The target is the Fido domain of the probable protein adenylyltransferase aq_aa38 from Aquifex aeolicus.

Target sequence: VSEALILWIYENLWKGFNVPKGYRKSDMVIFGAKFSPPPPYVVPNLIRTIVNWLRNEKTIDVVKKSIIFHTLFEVIHPFPDGNGRVGRILLNAILVENGLLNVAFRNREKYISALREAEEGAIVVVEKLSR

Starting nanobody, numbered sequentially along the chain: EVQLLESGGGEVQPGGSLRLSCAASGFTFSSYAMSWYRQAPGKQREWVSTILSDGSIKYAESVKGRFTISRDNAKNTLYLQMSSLRAEDTAVYYCAATNKYYGPYINVGPEYMQYWGQGTLVTVKP

Here is the predicted structure of the unmutated complex.
């Protein structure tokens, strides 16, 4: 997983649609949440940071790493639209690369519950990194 | 034909109140997210508030606690109750609508709204 791959997935998701290329240039709001995604100007640095972490982190099991990365990605919310689908594609790519996609499908409710539980920690991390 | 028609603008003193309305037609109002934007002279259009079809509400920090958005789906009408008005609230206020968002996330950049009203001027005297 690389920044270039993330951008490529987003742009191919919307190929043939009239949507802006690249990271969002506008603020995003989340209904039902006490936080907002970070301002657009920090998004590229935040994405670079979590991609570098994903590549260099060797001490955490891959399922846990995929959960942390996915949750950080969704909290950053880097694109104008389609963040959920891009995030799921990236999550699945990490799991498939490590032979774990069937495990995630069989335990989908437990895996999704773990994603929700990780959200609070990811909010704190993103807020600290956005300073 | 889709129409959004704002009304209720005018001049007020600082600390005063106004209520804006936006009459909507030509689409299924109850299924759209409805927003207010404003544009001061020489500035870019900025987001003020959004109310979703389920009634969930968000405000820009600059207006939180002073403005109240609401909708009446039976009358196809969006409202903005403005109070404690300040000189920096002087702007043309626009009603906008979109149904192009996913889950609880909405991009509030003006370019993501599908329909726009013509605007109503609010002037807060210095």
């Amino acid at each position: 997983v690389s920044e270039a791959l993330i951008l490529w997935i987003y742009e191919n998701l919307w190929k043939g649609f009239n949507v802006p290329k690249g990271y969002r240039k506008s603020d995003m709001v989340i209904f039902g949440a006490k936080f907002s995604p970070p301002p657009p100007y920090v998004v590229p640095n935040l994405i670079r940071t979590i991609v570098n972490w994903l590549r260099n982190e060797k001490t955490i099991d891959v399922v846990k790493k995929s959960i942390i990365f996915h949750t950080l990605f969704e909290v950053i919310h880097p694109f104008p639209d389609g963040n959920g689908r891009v995030g799921r594609i990236l999550l699945n790519a990490i799991l498939v690369e490590n032979g774990l996609l069937n495990v995630a499908f069989r335990n989908r409710e437990k895996y999704i519950s773990a994603l929700r539980e990780a959200e609070e920690g990811a909010i704190v991390v993103v807020e600290k990194l956005s300073r | 034909e889709v129409q959004l028609l704002e009304s209720g603008g005018g001049e007020v003193q600082p600390g005063g109140s106004l209520r804006l309305s936006c009459a909507a037609s030509g689409f299924t109002f109850s299924s759209y997210a409805m927003s207010w934007y404003r544009q001061a002279p020489g500035k870019q259009r900025e987001w003020v508030s959004t109310i979703l079809s389920d009634g969930s509400i968000k405000y820009a920090e600059s207006v939180k606690g002073r403005f109240t958005i609401s909708r009446d789906n039976a009358k196809n009408t969006l409202y903005l109750q403005m109070s404690s008005l300040r000189a920096e609230d002087t702007a043309v206020y626009y009603c906008a609508a979109t149904n192009k968002y996913y889950g609880p996330y909405i991009n509030v950049g003006p370019e993501y709204m599908q329909y726009w009203g013509q605007g109503t001027l609010v002037t807060v005297k210095p």

All structures and binding effects here are computed rather than measured.

Is Y105H, in the binder's CDR3, an upgrade?

Prediction: No, more of a sidegrade. The starting design has no reliably modelled pose, while H105 lies against target I30. Trading one ring for another seems to gain little, so the starting design stays.

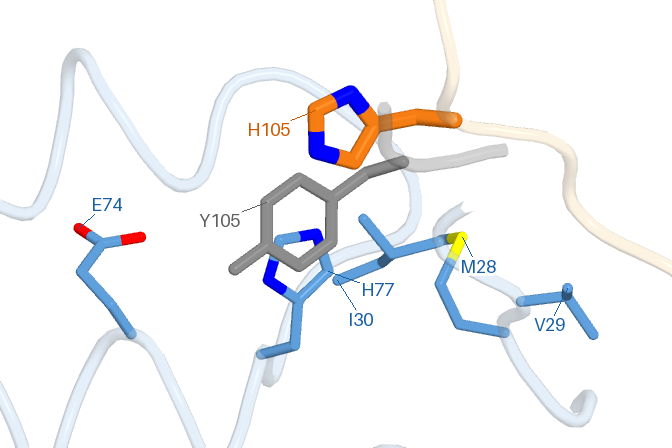
Y105H near target I30 and H77, with the old side chain gray, the new one orange and target residues blue. Here and below, any dashes link polar atoms that lie close in one sampled model; only those that persist from model to model count as bonds in the text.

Does the variant with K58Y in CDR2 and Y102D and V108R in CDR3 hold the target more tightly?

Prediction: Seemingly not; its grip loosens. Neither this candidate nor the starting design can be placed with confidence, so contacts cannot explain the decline. All three mutations are dropped.

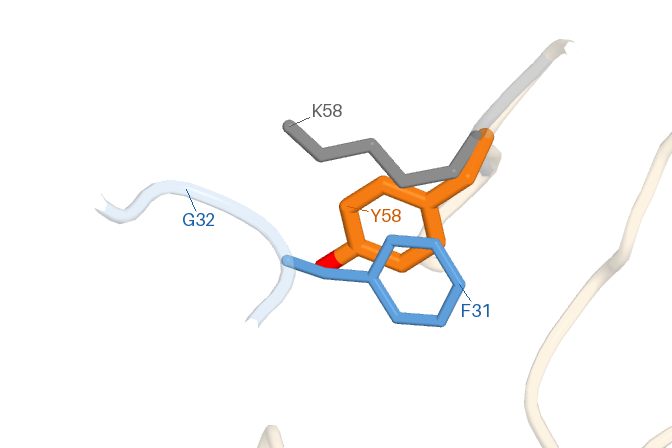
K58Y near target F31 and G32, with the old binder laid onto the new pose.

What does G109L, in CDR3, do to target engagement?

Prediction: Probably weaker engagement. The pose stays uncertain. Leucine adds bulk and restricts the backbone, so the loop may need glycine's freedom, though no contact confirms this. G109 stays.

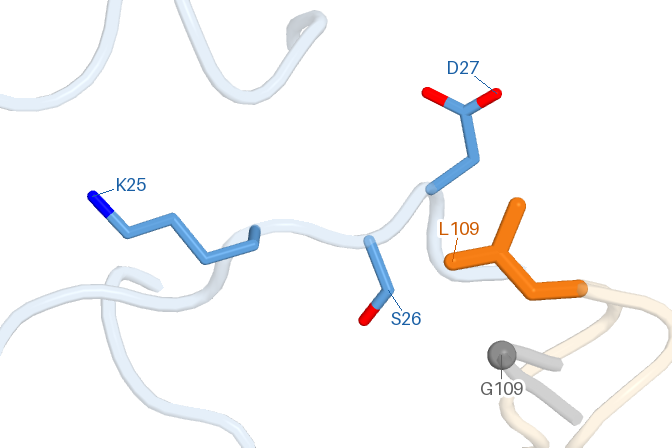
G109L beside target K25, S26 and D27.

Is P104Y, in CDR3, an upgrade?

Prediction: No, a downgrade. With no dependable pose before or after, the cause is unclear, although proline's rigidity may help shape the loop. The starting design stands.

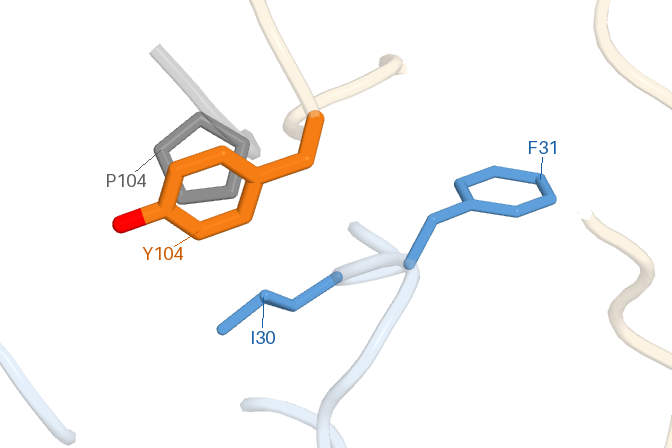
P104Y beside target I30 and F31.

Does the Y105S variant hold on to the target more tightly?

Prediction: Seemingly yes. A defined pose emerges, with S105 touching target H77 and hydrogen bonding to it. A small side chain may let CDR3 settle where the rings of tyrosine and histidine fit less easily. This becomes the best design so far.

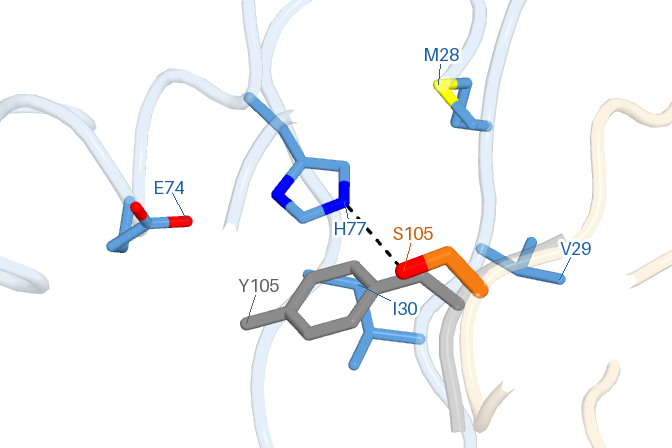
Y105S among target M28, I30 and H77.

How does engagement respond to T50M in CDR2 together with S105L and G109S?

Prediction: It probably weakens. Beforehand, T50 rests on target F31, S105 bonds to target H77, and G109 grazes target S26 and D27. Afterwards the pose is uncertain. Leucine is bulkier than serine and lacks its hydroxyl, but any of the three mutations could be responsible. None is kept.

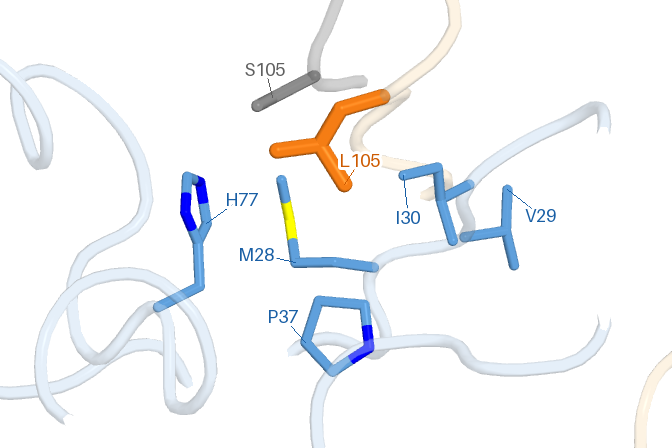
S105L near target M28, I30 and H77.

Is L52W in CDR2, combined with S105Q and N107Q in CDR3, an upgrade?

Prediction: No, a large downgrade. In the best design so far, L52 meets target F31, S105 bonds to target H77, and N107 bonds to target S26 while touching M28. All three side chains grow, and the candidate has no trustworthy pose. Crowding is plausible but cannot be traced to one position. The set is discarded.

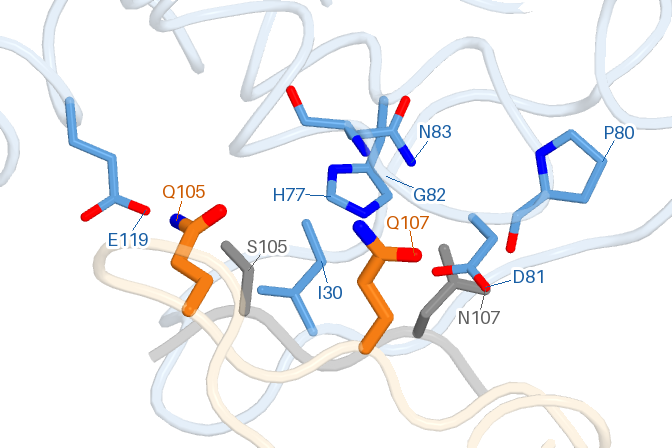
N107Q and S105Q near target I30, H77 and P80, with the old binder laid onto the new pose.

Does the I57W variant, altered in CDR2, grip the target more tightly?

Prediction: Seemingly yes. Isoleucine and tryptophan both only brush target F31, so direct contacts do not explain the gain. I57W joins Y105S in the best design so far.

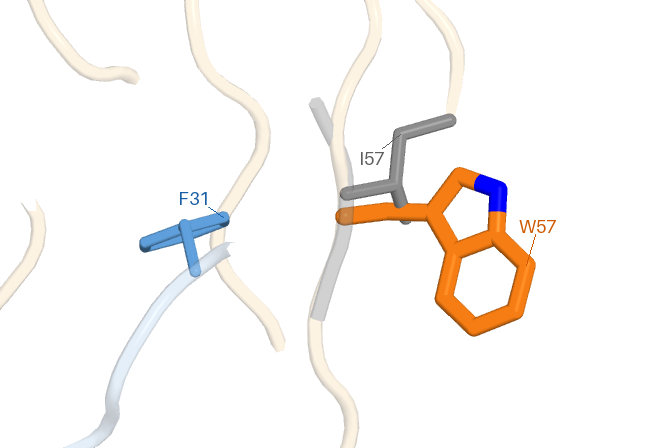
I57W beside target F31.

What is the consequence of P104E for target engagement?

Prediction: Probably weaker engagement. The backbone hydrogen bond to target F31 survives, but proline's packing against target I30 gives way to glutamate lying on F31. Elsewhere, binder I106 gains contact with target V29, and binder E111 bonds to target S26. Since tyrosine also fares worse here, proline's shape may matter, and a charge is likely unwelcome on this hydrophobic patch. P104 stays.

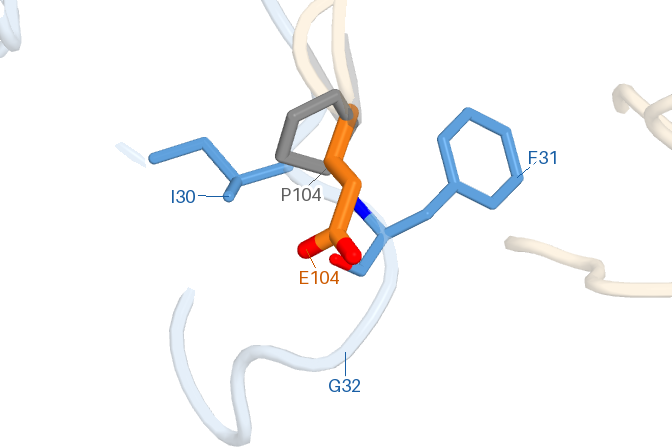
P104E beside target I30, F31 and G32.

Is the CDR3 combination S105Y, I106A and N107H an upgrade?

Prediction: No, a downgrade. Y105 leans on target I30 and H77 without serine's hydrogen bond. A106 keeps the backbone bond to target V29 but no longer reaches F31. H107 preserves asparagine's contacts and adds packing on target P80, while binder Y102 gains target M28, H77 and D81. The changes at 105 or 106 may outweigh these additions, and the candidate is set aside.

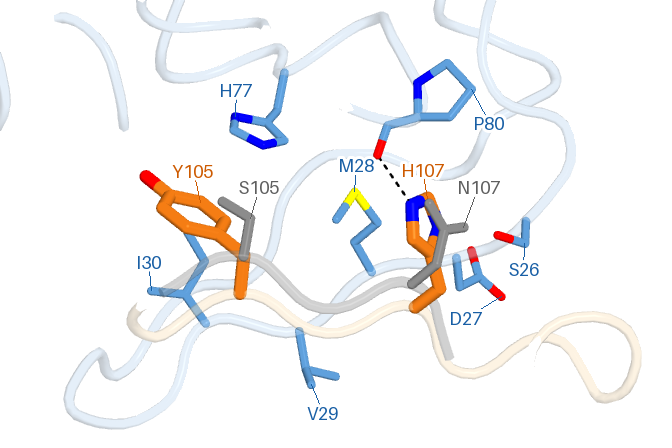
N107H and S105Y among target S26, M28, I30, H77 and P80.

Does the N107Y variant hold the target more tightly?

Prediction: Seemingly not; its hold slackens. Tyrosine spreads over target R24, S26, M28 and P80 and keeps the bond to the P80 backbone, but gives up asparagine's bond to S26. Binder Y102, E111 and Y112 gain contacts, while binder S56 leaves target F31. The rigid ring may shift the binder unfavorably. N107 stays.

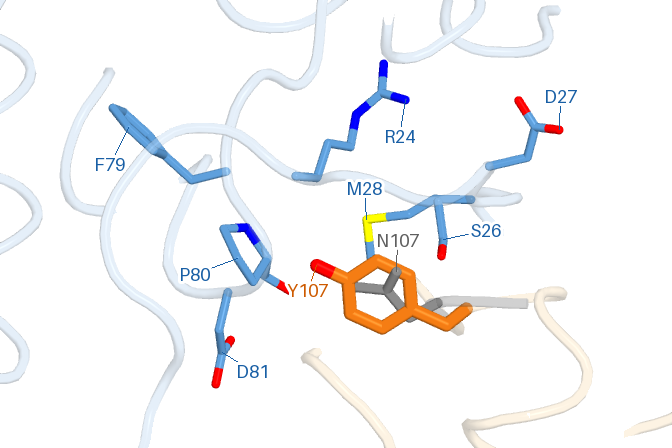
N107Y among target R24, S26, M28 and P80.

What does Y112L, in CDR3, mean for engagement?

Prediction: Probably weaker engagement. Tyrosine skims target P20, S26 and P80, whereas leucine skims only P20. Despite some new contacts elsewhere, binder S56, K58 and N107 lose their links to target F31, V29 and S26, respectively. Tyrosine may help position the binder despite its light touch, and it is retained.

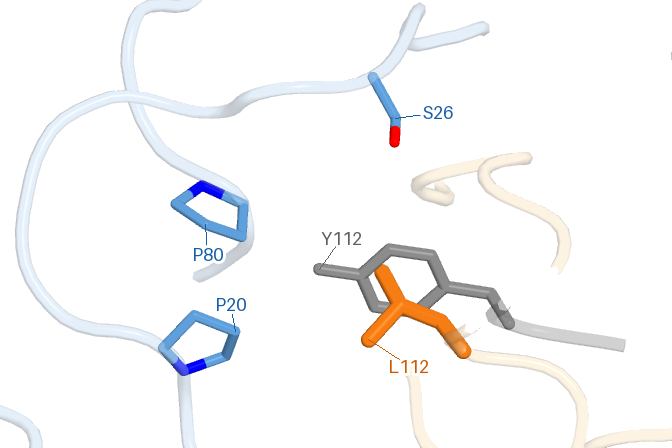
Y112L near target P20, S26 and P80.

Is S105Y on its own an upgrade?

Prediction: No, a downgrade. The restored tyrosine exchanges the hydrogen bond to target H77 for packing against I30 and H77. Binder E111 gains a bond to target S26, but binder N107 loses its own, and binder S56 parts from target F31. This isolated reversal supports a preference for a small residue, so S105 stays.

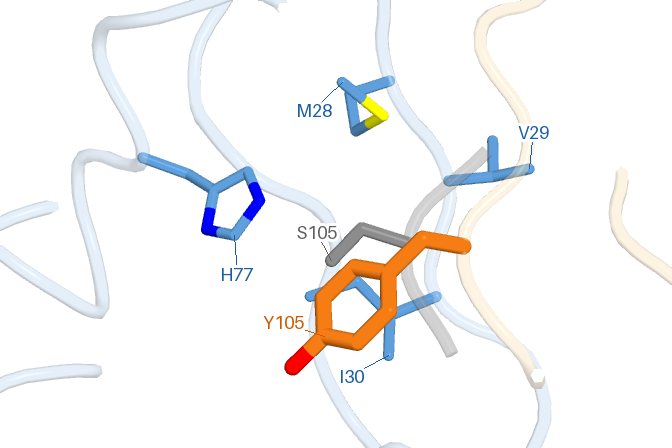
S105Y beside target M28, I30 and H77.

Does the CDR3 variant with I106L, N107M and E111S hold on more tightly?

Prediction: Seemingly yes. L106 keeps the backbone bond to target V29 and the contact with F31. M107 gives up asparagine's hydrogen bonds and lies across target S26, M28 and P80, perhaps fitting because it is flexible and nonpolar. S111 makes no lasting contact, where glutamate grazed target S26. Binder G109 gains a backbone bond to that serine, and binder Y102 and S105 now touch target D81 and M28, respectively. No single mutation can claim the gain, and all three carry forward.

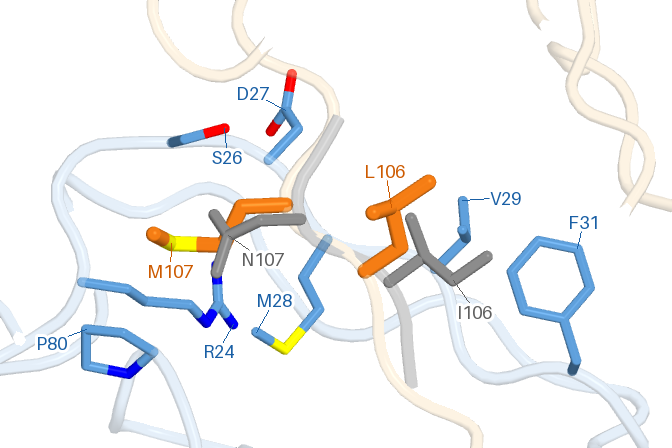
N107M and I106L among target S26, M28, V29, F31 and P80.

How does T50F affect target engagement?

Prediction: Probably stronger engagement. Threonine touches only target F31, while phenylalanine covers both V29 and F31, plausibly burying more of the strand's hydrophobic face. Binder K58 gains a bond to the backbone of target I30, and binder Y102 reaches target W14 and V19. Binder V108 leaves target V29, and S105 loses its bond to target H77, suggesting that serine's size matters more than that bond. T50F is kept.

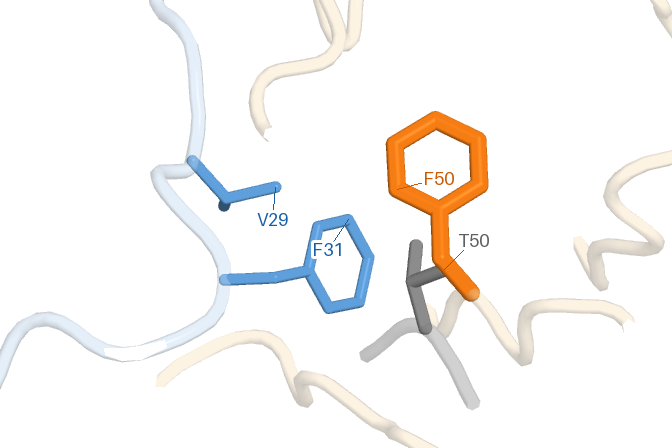
T50F beside target V29 and F31.

Is Y112N an upgrade?

Prediction: No, a downgrade. Tyrosine now rests on target S26, whereas asparagine finds no steady partner. Binder S105 and V108 regain their links to target H77 and V29, but binder M107 and V108 both lose target M28. As with leucine, removing the ring seems to disturb other contacts. Y112 stays.

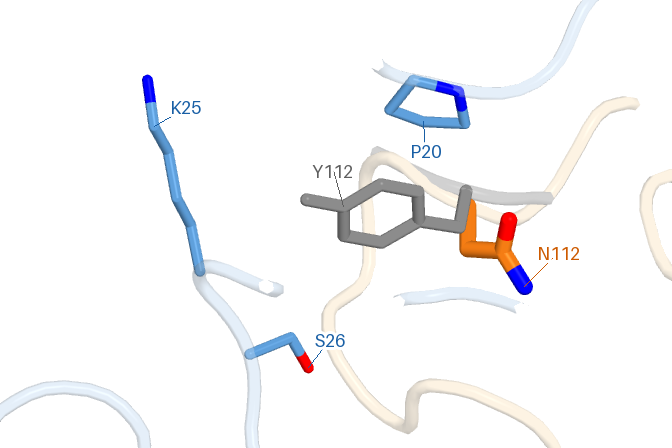
Y112N near target P20, K25 and S26.

The best design overall carries T50F, I57W, Y105S, I106L, N107M and E111S. It has a confidently modelled interface and is predicted to be far better than the start.

Final sequence: EVQLLESGGGEVQPGGSLRLSCAASGFTFSSYAMSWYRQAPGKQREWVSFILSDGSWKYAESVKGRFTISRDNAKNTLYLQMSSLRAEDTAVYYCAATNKYYGPSLMVGPSYMQYWGQGTLVTVKP

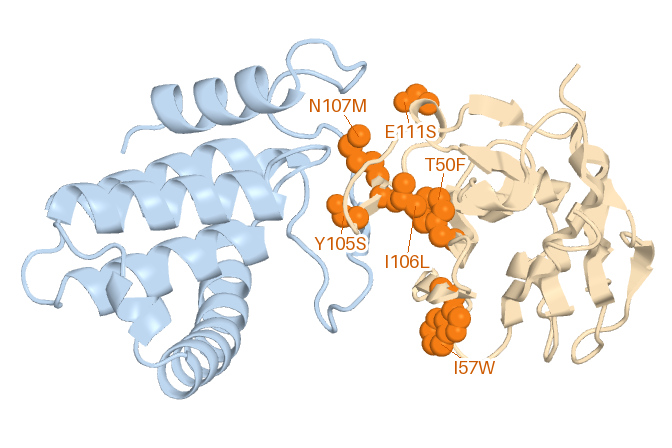
The final complex, with the target pale blue, the binder pale orange and side chains that differ from the start as orange spheres.

The predictions favor a binder that pairs with the target's M28–I30 strand and its flanks. Binder P104, L106 and V108 form backbone hydrogen bonds with target F31, V29 and D27, respectively. Hydrophobic side chains at binder W47, F50, L52 and L106, helped by K58, cover target V29 and F31, while the aromatic binder Y102 meets target W14, F17, V19 and D81.

In CDR3, they favor proline at 104, a small residue at 105 and tyrosine at 112. Flexible methionine at 107 suits the target surface around M28 and P80, though its benefit is never isolated. Tryptophan at binder position 57 helps for reasons the contacts leave open.

They disfavor replacing binder P104 or Y112, putting tyrosine at 105 or 107, and putting leucine at 109. Extra contacts alone do not ensure better predicted binding, especially when others are lost in exchange.